Nanobody against a DUF1722 domain-containing protein: what each mutation does at the interface

The target is a DUF1722 domain-containing protein from Eubacteriales, and the sequence used here may be just one domain of it. The binder is a nanobody (VHH) of 116 residues. Everything said about binding below is a computer prediction, structures included; none of it has been measured at the bench. Residues are numbered sequentially along each chain as shown.

Target sequence: YENYVETLFQLLNKNRNTKKNIQTILDIYNKYEKYLSLKEKEVFVDNIVKYSKDKIPLSTVLNNVKIYAARFEDEKILSQTIFNPYP

Starting nanobody: EVQLQASGGGLVQAGGSLRLSCAASRSLRNFYSAGWYRQAPGKQRELVASIDALGDPTYPDSVKGRFAISRDNAENTVYLQMNSLKPEDTAVYYCNTLSVTGREFWGQGTQVTVSS

Here is the predicted structure of the unmutated complex.
Amino acid sequence: YENYVETLFQLLNKNRNTKKNIQTILDIYNKYEKYLSLKEKEVFVDNIVKYSKDKIPLSTVLNNVKIYAARFEDEKILSQTIFNPYP
Amino acid sequence: EVQLQASGGGLVQAGGSLRLSCAASRSLRNFYSAGWYRQAPGKQRELVASIDALGDPTYPDSVKGRFAISRDNAENTVYLQMNSLKPEDTAVYYCNTLSVTGREFWGQGTQVTVSS
């Protein structure tokens, strides 16, 4: 298998930081995907596409997946640096 | 884990039109994009059109202005309207979807033949 995230990065044609952020967000999303409704998945897909096109800030997509982590009381995810970047 | 069924191919005279359909077994709104590719004998498969989850299309220069991709969310179907067809558009056309995680799902091909 090729890394399917590499296929998505090819389509995005984006700088390294944006690709890294998308990969991290996708790793978090994948943890919850099978428990989400079709409408919740639509919201996430819209946000990740908008972020990949510079239409919304990173914080919007981070808050989207943070809500999933909060719903499932996933303290390990909620404590991650991507959600807590400031000293 | 999405099944795609392409249809609408056939034989058409140069300058004519065809509309291809790709029916999906689940919501296309849950994919990053859906699109059409084509492959002529002895050539590599090439992108013909894509439409992202927001409804924004992308076309290569070879078909821009002649082809139009659209999506019907209620029917989970993607369409390719092909106008001003040329003999060089002769190929097997494939639809696909791309998940946000980078997985590709492919339909079976439909033959388009443009005669001079």
């Amino acid at each position: 298998y090729e890394n399917y995230v590499e296929t998505l990065f090819q389509l995005l044609n984006k700088n390294r930081n944006t690709k890294k952020n998308i990969q991290t967000i996708l790793d978090i999303y994948n943890k919850y995907e099978k428990y989400l409704s079709l409408k919740e998945k639509e919201v996430f897909v819209d946000n990740i596409v908008k972020y990949s096109k510079d239409k919304i800030p990173l914080s919007t997509v981070l808050n989207n997946v943070k809500i999933y982590a909060a719903r499932f009381e996933d303290e390990k995810i909620l404590s991650q640096t991507i959600f807590n970047p400031y000293p | 884990e999405v099944q795609l069924q392409a249809s609408g191919g056939g034989l058409v005279q140069a300058g004519g039109s065809l509309r291809l359909s790709c029916a999906a077994s689940r919501s296309l709104r849950n994919f990053y994009s859906a699109g059409w590719y084509r492959q002529a004998p002895g050539k590599q498969r090439e992108l013909v059109a894509s439409i992202d989850a927001l409804g924004d299309p992308t076309y290569p220069d070879s078909v821009k202005g002649r082809f139009a991709i659209s999506r019907d969310n209620a029917e989970n179907t993607v369409y390719l309207q092909m106008n001003s067809l040329k003999p060089e558009d002769t190929a097997v056309y494939y639809c696909n979807t791309l998940s946000v995680t980078g997985r590709e799902f492919w339909g079976q091909g439909t033959q388009v033949t443009v005669s001079s």

The starting design is modelled sitting on a mostly helical surface, with all three CDRs in contact. In CDR1, R29 lies against the target's E42 and forms a salt bridge with its D46, N30 rests on K41, and Y32 packs among L8, L12 and V49 while hydrogen-bonding to S52. In CDR2, D52 and D56 both form salt bridges with the target's K53, and L54 covers D46, V49 and K50. In CDR3, V100 sits in a greasy patch made by L26, Y29, V45 and I48, while T101 and R103 lean on Y4. So the surface offers a hydrophobic centre, with acidic residues near CDR1 and lysines near CDR2. Each round below starts from the best design so far.

Round 1 is F31->V+L98->I, one mutation in CDR1 and one in CDR3. The pair may render the binder less potent at binding the target than the best design so far, so it is dropped. F31 only grazes the target's V45, and L98 makes light contact with T7, L8 and L11. The model can't place either new side chain reliably. Both swaps keep a hydrophobic residue but change its shape, which may be enough to disturb the fit; which one matters more can't be told.

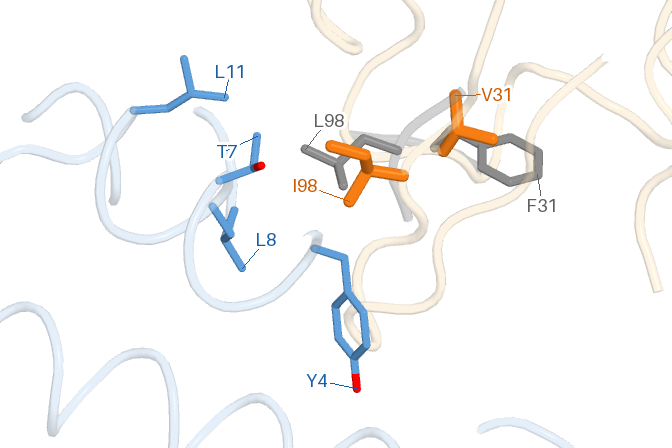
Close-up of L98->I and F31->V, with the old side chains gray, the new ones orange and the target's residues, including Y4, T7, L8 and L11, blue. Only one of the repeated predictions is pictured each time, with dashes for its possible hydrogen bonds; the text follows the consensus of the predictions, so the two can differ.

Round 2 is G102->R, in CDR3. Binding to the target under G102->R is predicted to be preserved, and the best design so far stays in place. G102 lies lightly against Y4, V5, T7 and L8. R102 packs on the target's Y4, its backbone hydrogen-bonds to Y4, and its side chain reaches the backbone of Q23 and forms a salt bridge with D27. Elsewhere V100 loses I48 and R103 loses Y4, so the gains are probably offset by those losses.

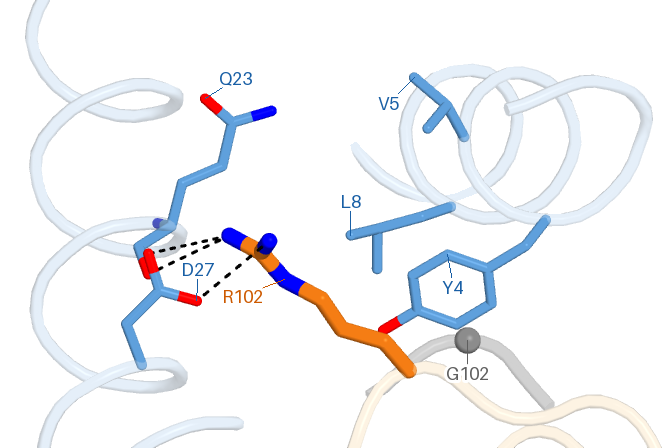
Close-up of G102->R near the target's Y4, V5, L8, Q23 and D27.

Round 3 is A53->Y+L54->R, two neighbours in CDR2. Here's what the pair is predicted to do to this binder: it lowers affinity by a large margin, so neither mutation is kept. A53 brushes V45, D46 and V49, while L54 packs on D46, V49 and K50. No dependable position comes out for either replacement. An arginine here would bring positive charge close to the target's lysines, a plausible cost, but the bulky tyrosine arrives with it and the two can't be separated.

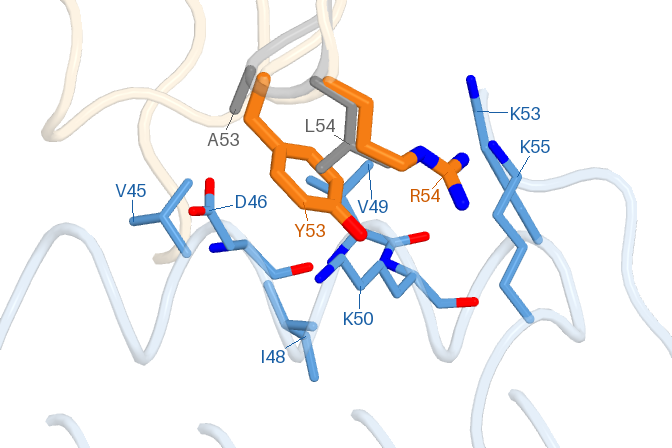
Close-up of A53->Y and L54->R, laid onto the earlier design's pose, with target residues including D46, V49, K50 and K53.

Round 4 is R29->H, in CDR1. R29->H may render the binder less potent at binding the target than the best design so far, and R29 stays. The arginine packs on the target's E42 and pairs with D46, two acidic residues. The histidine's placement is uncertain. Histidine is mostly uncharged at neutral pH, so the likely loss is a dependable positive charge facing that acidic pair.

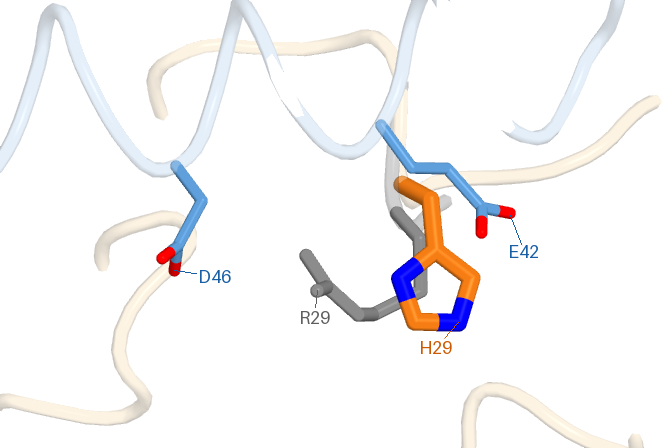
Close-up of R29->H beside the target's E42 and D46.

Round 5 is G102->I+R103->I, side by side in CDR3. Binding to the target under this pair is predicted to be impaired, and the best design so far is unchanged. G102 makes light contact with Y4, V5, T7 and L8, and R103 packs on Y4. The model is unsure where both isoleucines go. Together they swap a tiny residue and a charged one for two bulky greasy ones, which may suit this edge poorly, though the blame can't be divided between them.

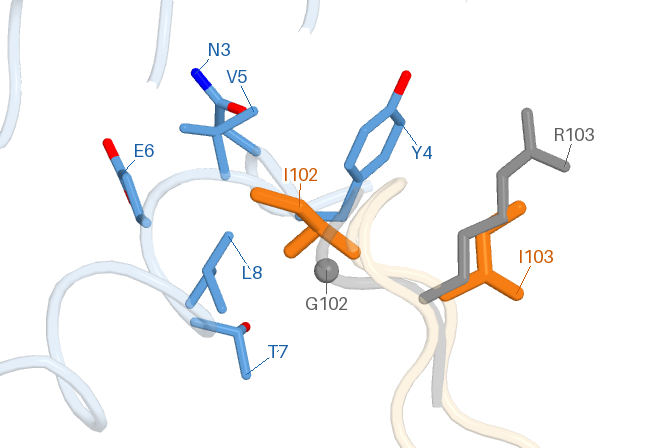
Close-up of G102->I and R103->I, laid onto the earlier design's pose, with target residues including Y4, V5, T7 and L8.

Round 6 is R29->Q, back in CDR1. Here's what R29->Q is expected to do to this binder: it lowers affinity, so the arginine is retained again. In the best design so far, R29 contacts the target's E42 and bridges to D46. Glutamine is polar but carries no charge, so it can't form that salt bridge, and its modelled position isn't trustworthy. As with histidine, the missing positive charge is the simplest explanation.

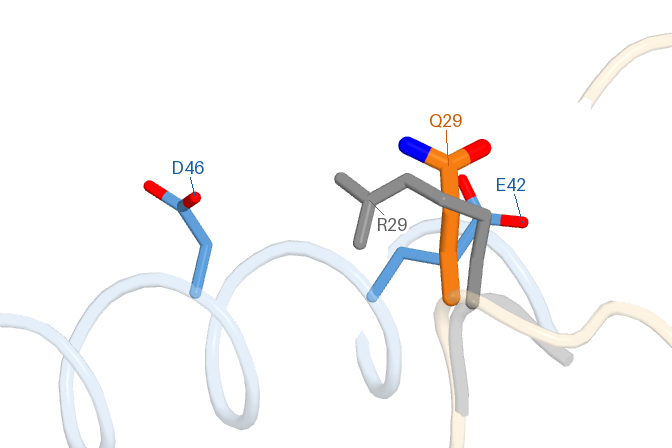
Close-up of R29->Q beside the target's E42 and D46.

Round 7 is G102->L, in CDR3. G102->L may render the binder less potent at binding the target, by prediction, than the best design so far, and it isn't carried forward. The glycine only skims Y4, V5, T7 and L8, and the leucine has no settled position in the model. Unlike the arginine of round 2, leucine can't pair with the target's D27, so it probably adds bulk without a polar partner to pay for it.

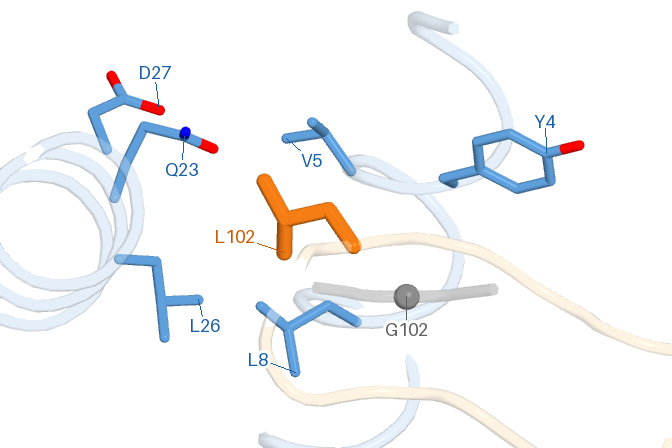
Close-up of G102->L with target residues including Y4, V5, L8 and D27.

Round 8 is A34->M+D56->E, in CDR1 and CDR2. Binding to the target under this pair is predicted to be strongly impaired, and both mutations are discarded. A34 has no steady contact with the target, while D56 forms a salt bridge with K53. Neither new side chain is placed with confidence. Glutamate keeps the negative charge but is longer, so the bridge may not re-form as well; the larger methionine could equally be responsible.

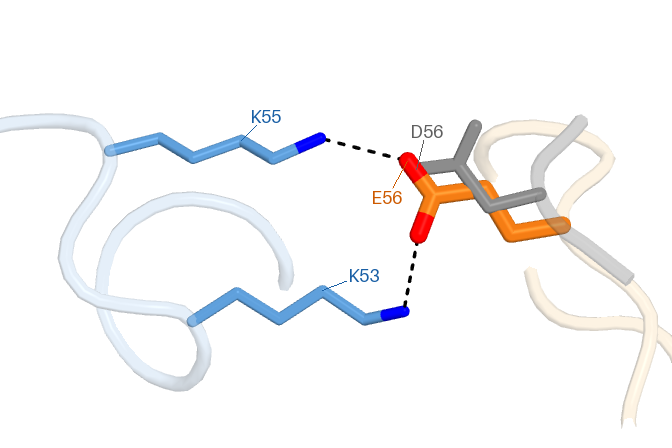
Close-up of D56->E near the target's K53 and K55.

Round 9 is L54->Q, in CDR2. Here's what L54->Q is predicted to do to this binder: it raises affinity, and the mutant becomes the best design so far. L54 packs on the target's D46, V49 and K50. Q54 still covers V49 and K50, gives up D46, and adds a hydrogen bond to K53. Y32 also picks up I48, while V100 loses L26 and R103 loses Y4. The likely benefit is a polar partner for K53 without losing the packing on V49.

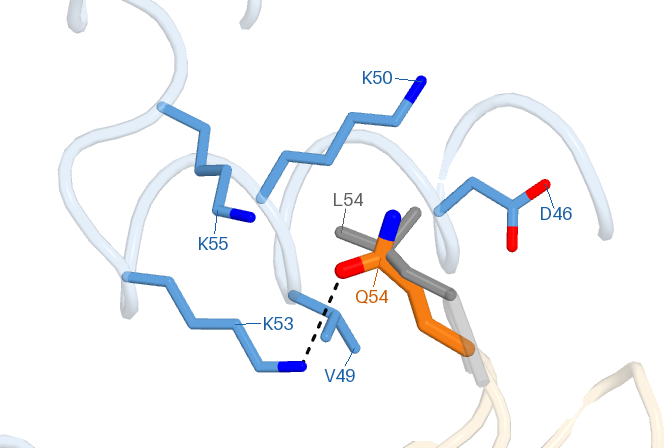
Close-up of L54->Q with target residues including D46, V49, K50 and K53.

Round 10 is Y32->F, in CDR1. Y32->F may render the binder far less potent at binding the target than the best design so far, and the tyrosine stays. Y32 packs on the target's L8, I48, V49 and S52 and hydrogen-bonds to S52. Phenylalanine keeps the aromatic ring but lacks the hydroxyl, so that hydrogen bond can't form, and the model doesn't settle the ring's position. The hydroxyl appears to matter a great deal.

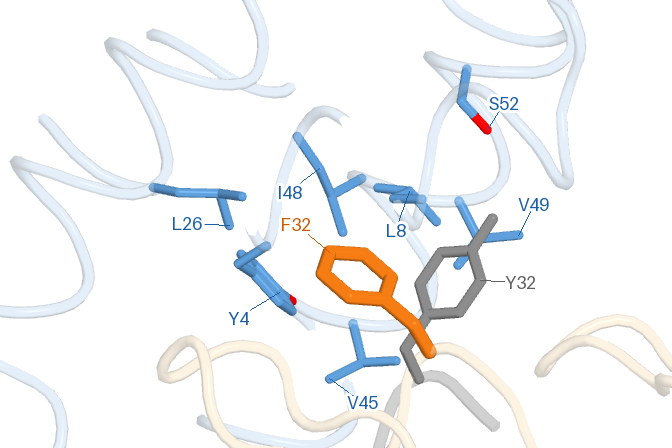
Close-up of Y32->F with target residues including L8, I48, V49 and S52.

Round 11 is N30->I+S50->T, in CDR1 and CDR2. Binding to the target under this pair is predicted to be improved, and both mutations are carried forward. N30 packs on the target's K41; I30 sits more loosely among L38, K41, E42 and V45. Position 50 has no steady contact before or after. S27 gains a hydrogen bond to E42. A greasy residue near L38 and V45 is reasonable chemistry, but the contacts don't show which mutation helps.

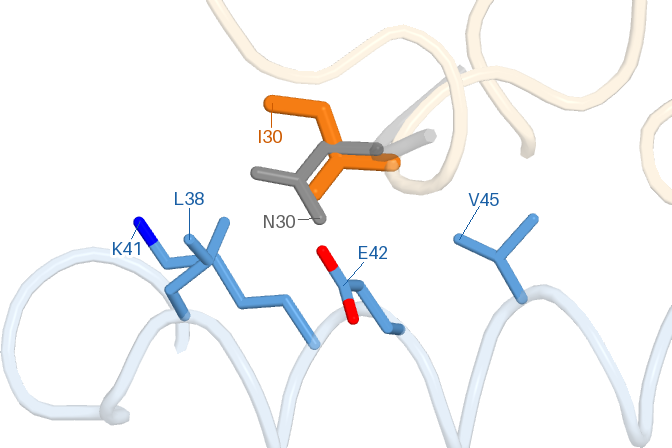
Close-up of N30->I with the target's L38, K41, E42 and V45.

Round 12 is D52->Y, in CDR2. Here's what D52->Y is predicted to do to this binder: it lowers affinity sharply, and the aspartate is kept. D52 packs on the target's V49 and forms a salt bridge with K53. Y52 still lies against K53 but has no negative charge to offer it, and the V49 contact goes. V100 gains L26 while Y32 loses I48. The lost salt bridge is the likeliest reason.

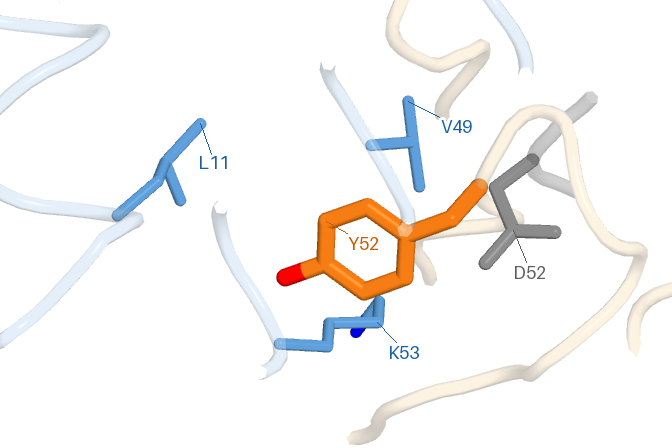
Close-up of D52->Y with the target's L11, V49 and K53.

Round 13 is S27->M+F31->R, both in CDR1. The pair may render the binder much less potent at binding the target, in the model's estimate, than the best design so far, so both are dropped. S27 hydrogen-bonds to the target's E42, which methionine's side chain can't do, and F31 lightly touches V45, a poor neighbour for a charged arginine. Neither replacement has a clear position. Either change could be the culprit.

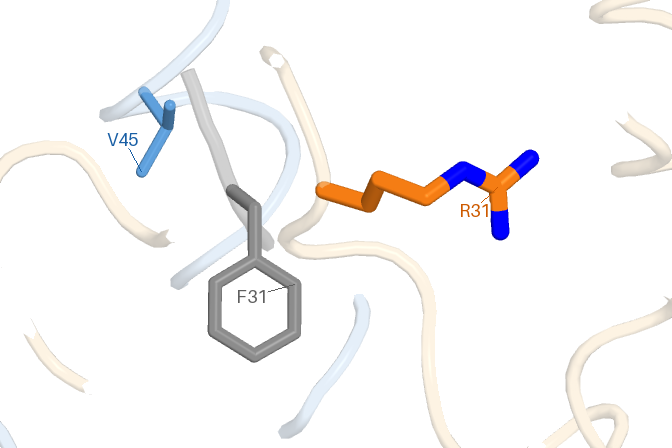
Close-up of F31->R near the target's V45.

Round 14 is S33->L, in CDR1. Binding to the target under S33->L is predicted to be impaired, and S33 is retained. The serine has no steady contact, whereas L33 packs on the target's L8. Other contacts appear too: the backbone of S99 hydrogen-bonds to Y4, V100 reaches L26 and T101 reaches E33, with only V100's contact to I48 lost. On paper that looks like a gain, so the contacts don't explain the result.

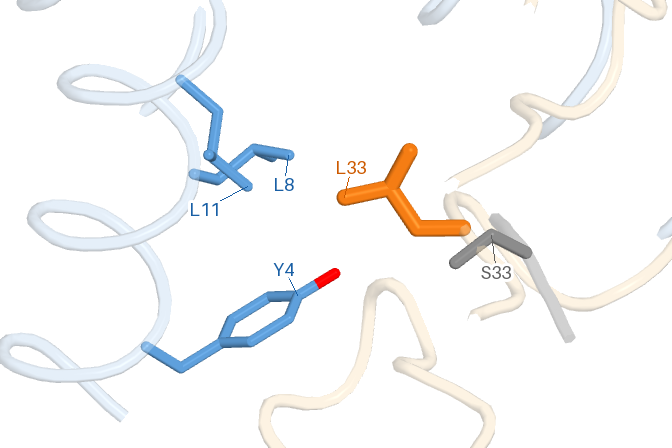
Close-up of S33->L with the target's Y4, L8 and L11.

Round 15 is Q54->L+E104->D, in CDR2 and CDR3. Here's what the pair is predicted to do to this binder: it keeps affinity about unchanged, and the best design so far still has Q54 and E104. L54 regains the target's D46 alongside V49 and K50, but can't hydrogen-bond through its side chain. Position 104 shifts from a light touch on Y1 to one on Y4. The binder's E1 also ends up near E33, a like-charge pairing. These small changes may simply cancel.

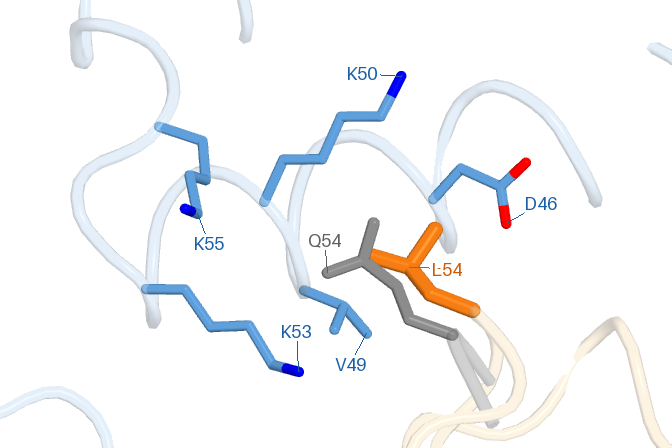
Close-up of Q54->L with target residues including D46, V49, K50 and K53.

Round 16 is D56->K, in CDR2. D56->K may render the binder far less potent at binding the target than the best design so far, and D56 stays. The aspartate forms a salt bridge with the target's K53. Lysine reverses the charge, so attraction probably turns into repulsion, and the model finds no reliable place for the new side chain.

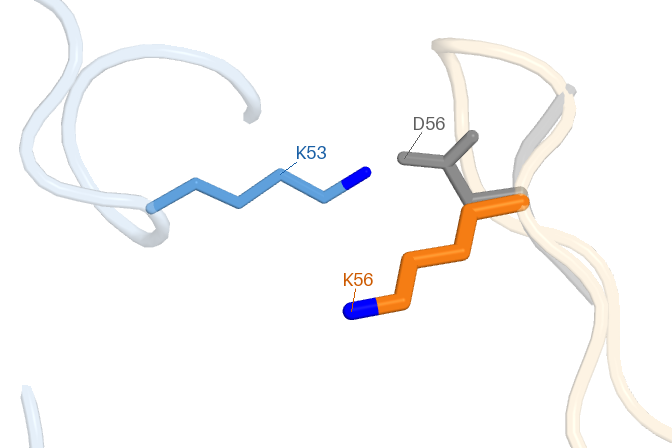
Close-up of D56->K near the target's K53, laid onto the earlier design's pose.

Round 17 is Q54->L+T101->Y, in CDR2 and CDR3. Binding to the target under this pair is predicted to be improved, and both mutations are carried forward. L54 again covers D46, V49 and K50. T101 only grazes the target's N30, whereas Y101 packs on L26, Y29 and N30, hydrogen-bonds to N30 and E33, and pairs backbone to backbone with V5. R29 also bridges to D46 and D56 to K55, while V100 loses Y29 and F44. Since Q54->L came out about even alongside E104->D, the tyrosine's larger, polar ring is the likelier source of the gain, though not an isolated one.

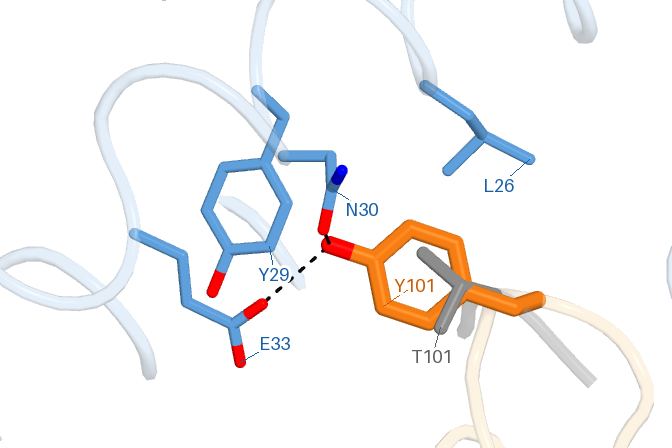
Close-up of T101->Y with the target's L26, Y29, N30 and E33.

Round 18 is I30->M+Y101->I, in CDR1 and CDR3. Here's what the pair is predicted to do to this binder: it lowers affinity by a wide margin, and neither mutation is kept. M30 packs on the target's L38 and K41, so that side holds on. I101 merely skims Y4, L26 and N30, without the tyrosine's hydrogen bonds to N30 and E33. Losing those is the likely cause, though I30->M can't be cleared.

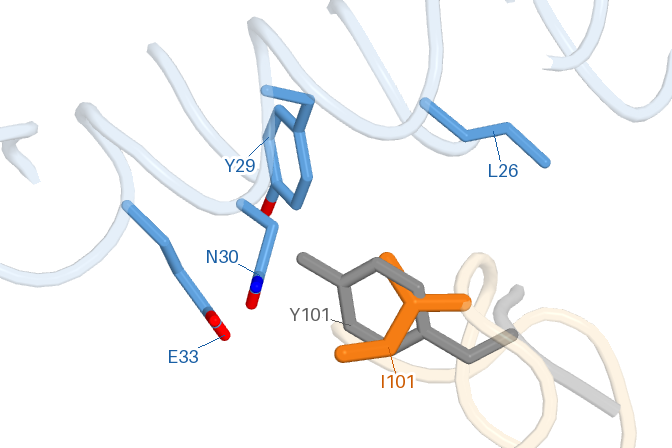
Close-up of Y101->I with the target's L26, Y29, N30 and E33.

The overall best is therefore the round 17 design, predicted to bind far better than the start. It differs from it by N30->I, S50->T and T101->Y, with L54 back as it began.

Final nanobody: EVQLQASGGGLVQAGGSLRLSCAASRSLRIFYSAGWYRQAPGKQRELVATIDALGDPTYPDSVKGRFAISRDNAENTVYLQMNSLKPEDTAVYYCNTLSVYGREFWGQGTQVTVSS

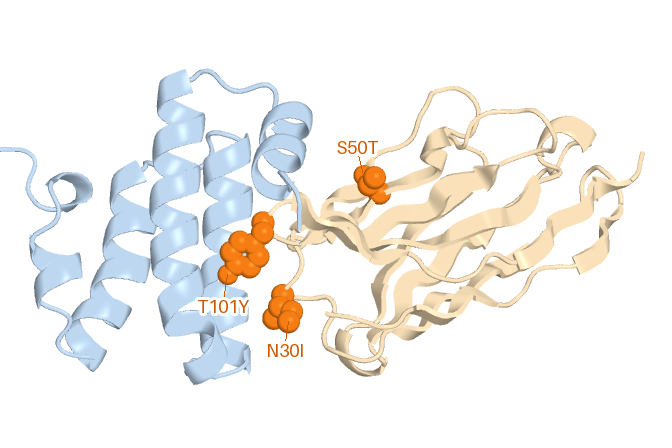
The whole final complex, with the target pale blue, the binder pale orange, and the side chains that differ from the start shown as orange spheres.

What does this target want from a binder? The predictions favor matching its charges first. Position 29 needs a full positive charge facing E42 and D46, since neither histidine nor glutamine holds up. Positions 52 and 56 want aspartate facing K53; avoid losing the charge at 52 or reversing it at 56, and treat even glutamate at 56 with caution, though it was only tried alongside A34->M. Position 32 wants tyrosine, both ring and hydroxyl, set among L8, L12, V49 and S52. Position 101 also appears to favor tyrosine, for its packing and its hydrogen bonds to N30 and E33, though both tests there came with a second mutation. V100 fills the greasy patch near L26, V45 and I48, but was never varied. Position 54 accepts leucine or glutamine over V49 and K50, while arginine looks risky. Isoleucine at 30 is compatible with the best design, its own share unproven. At 102, glycine or arginine is fine, but avoid a plain greasy side chain. Finally, as S33->L shows, an extra contact in the model is no guarantee of better predicted binding.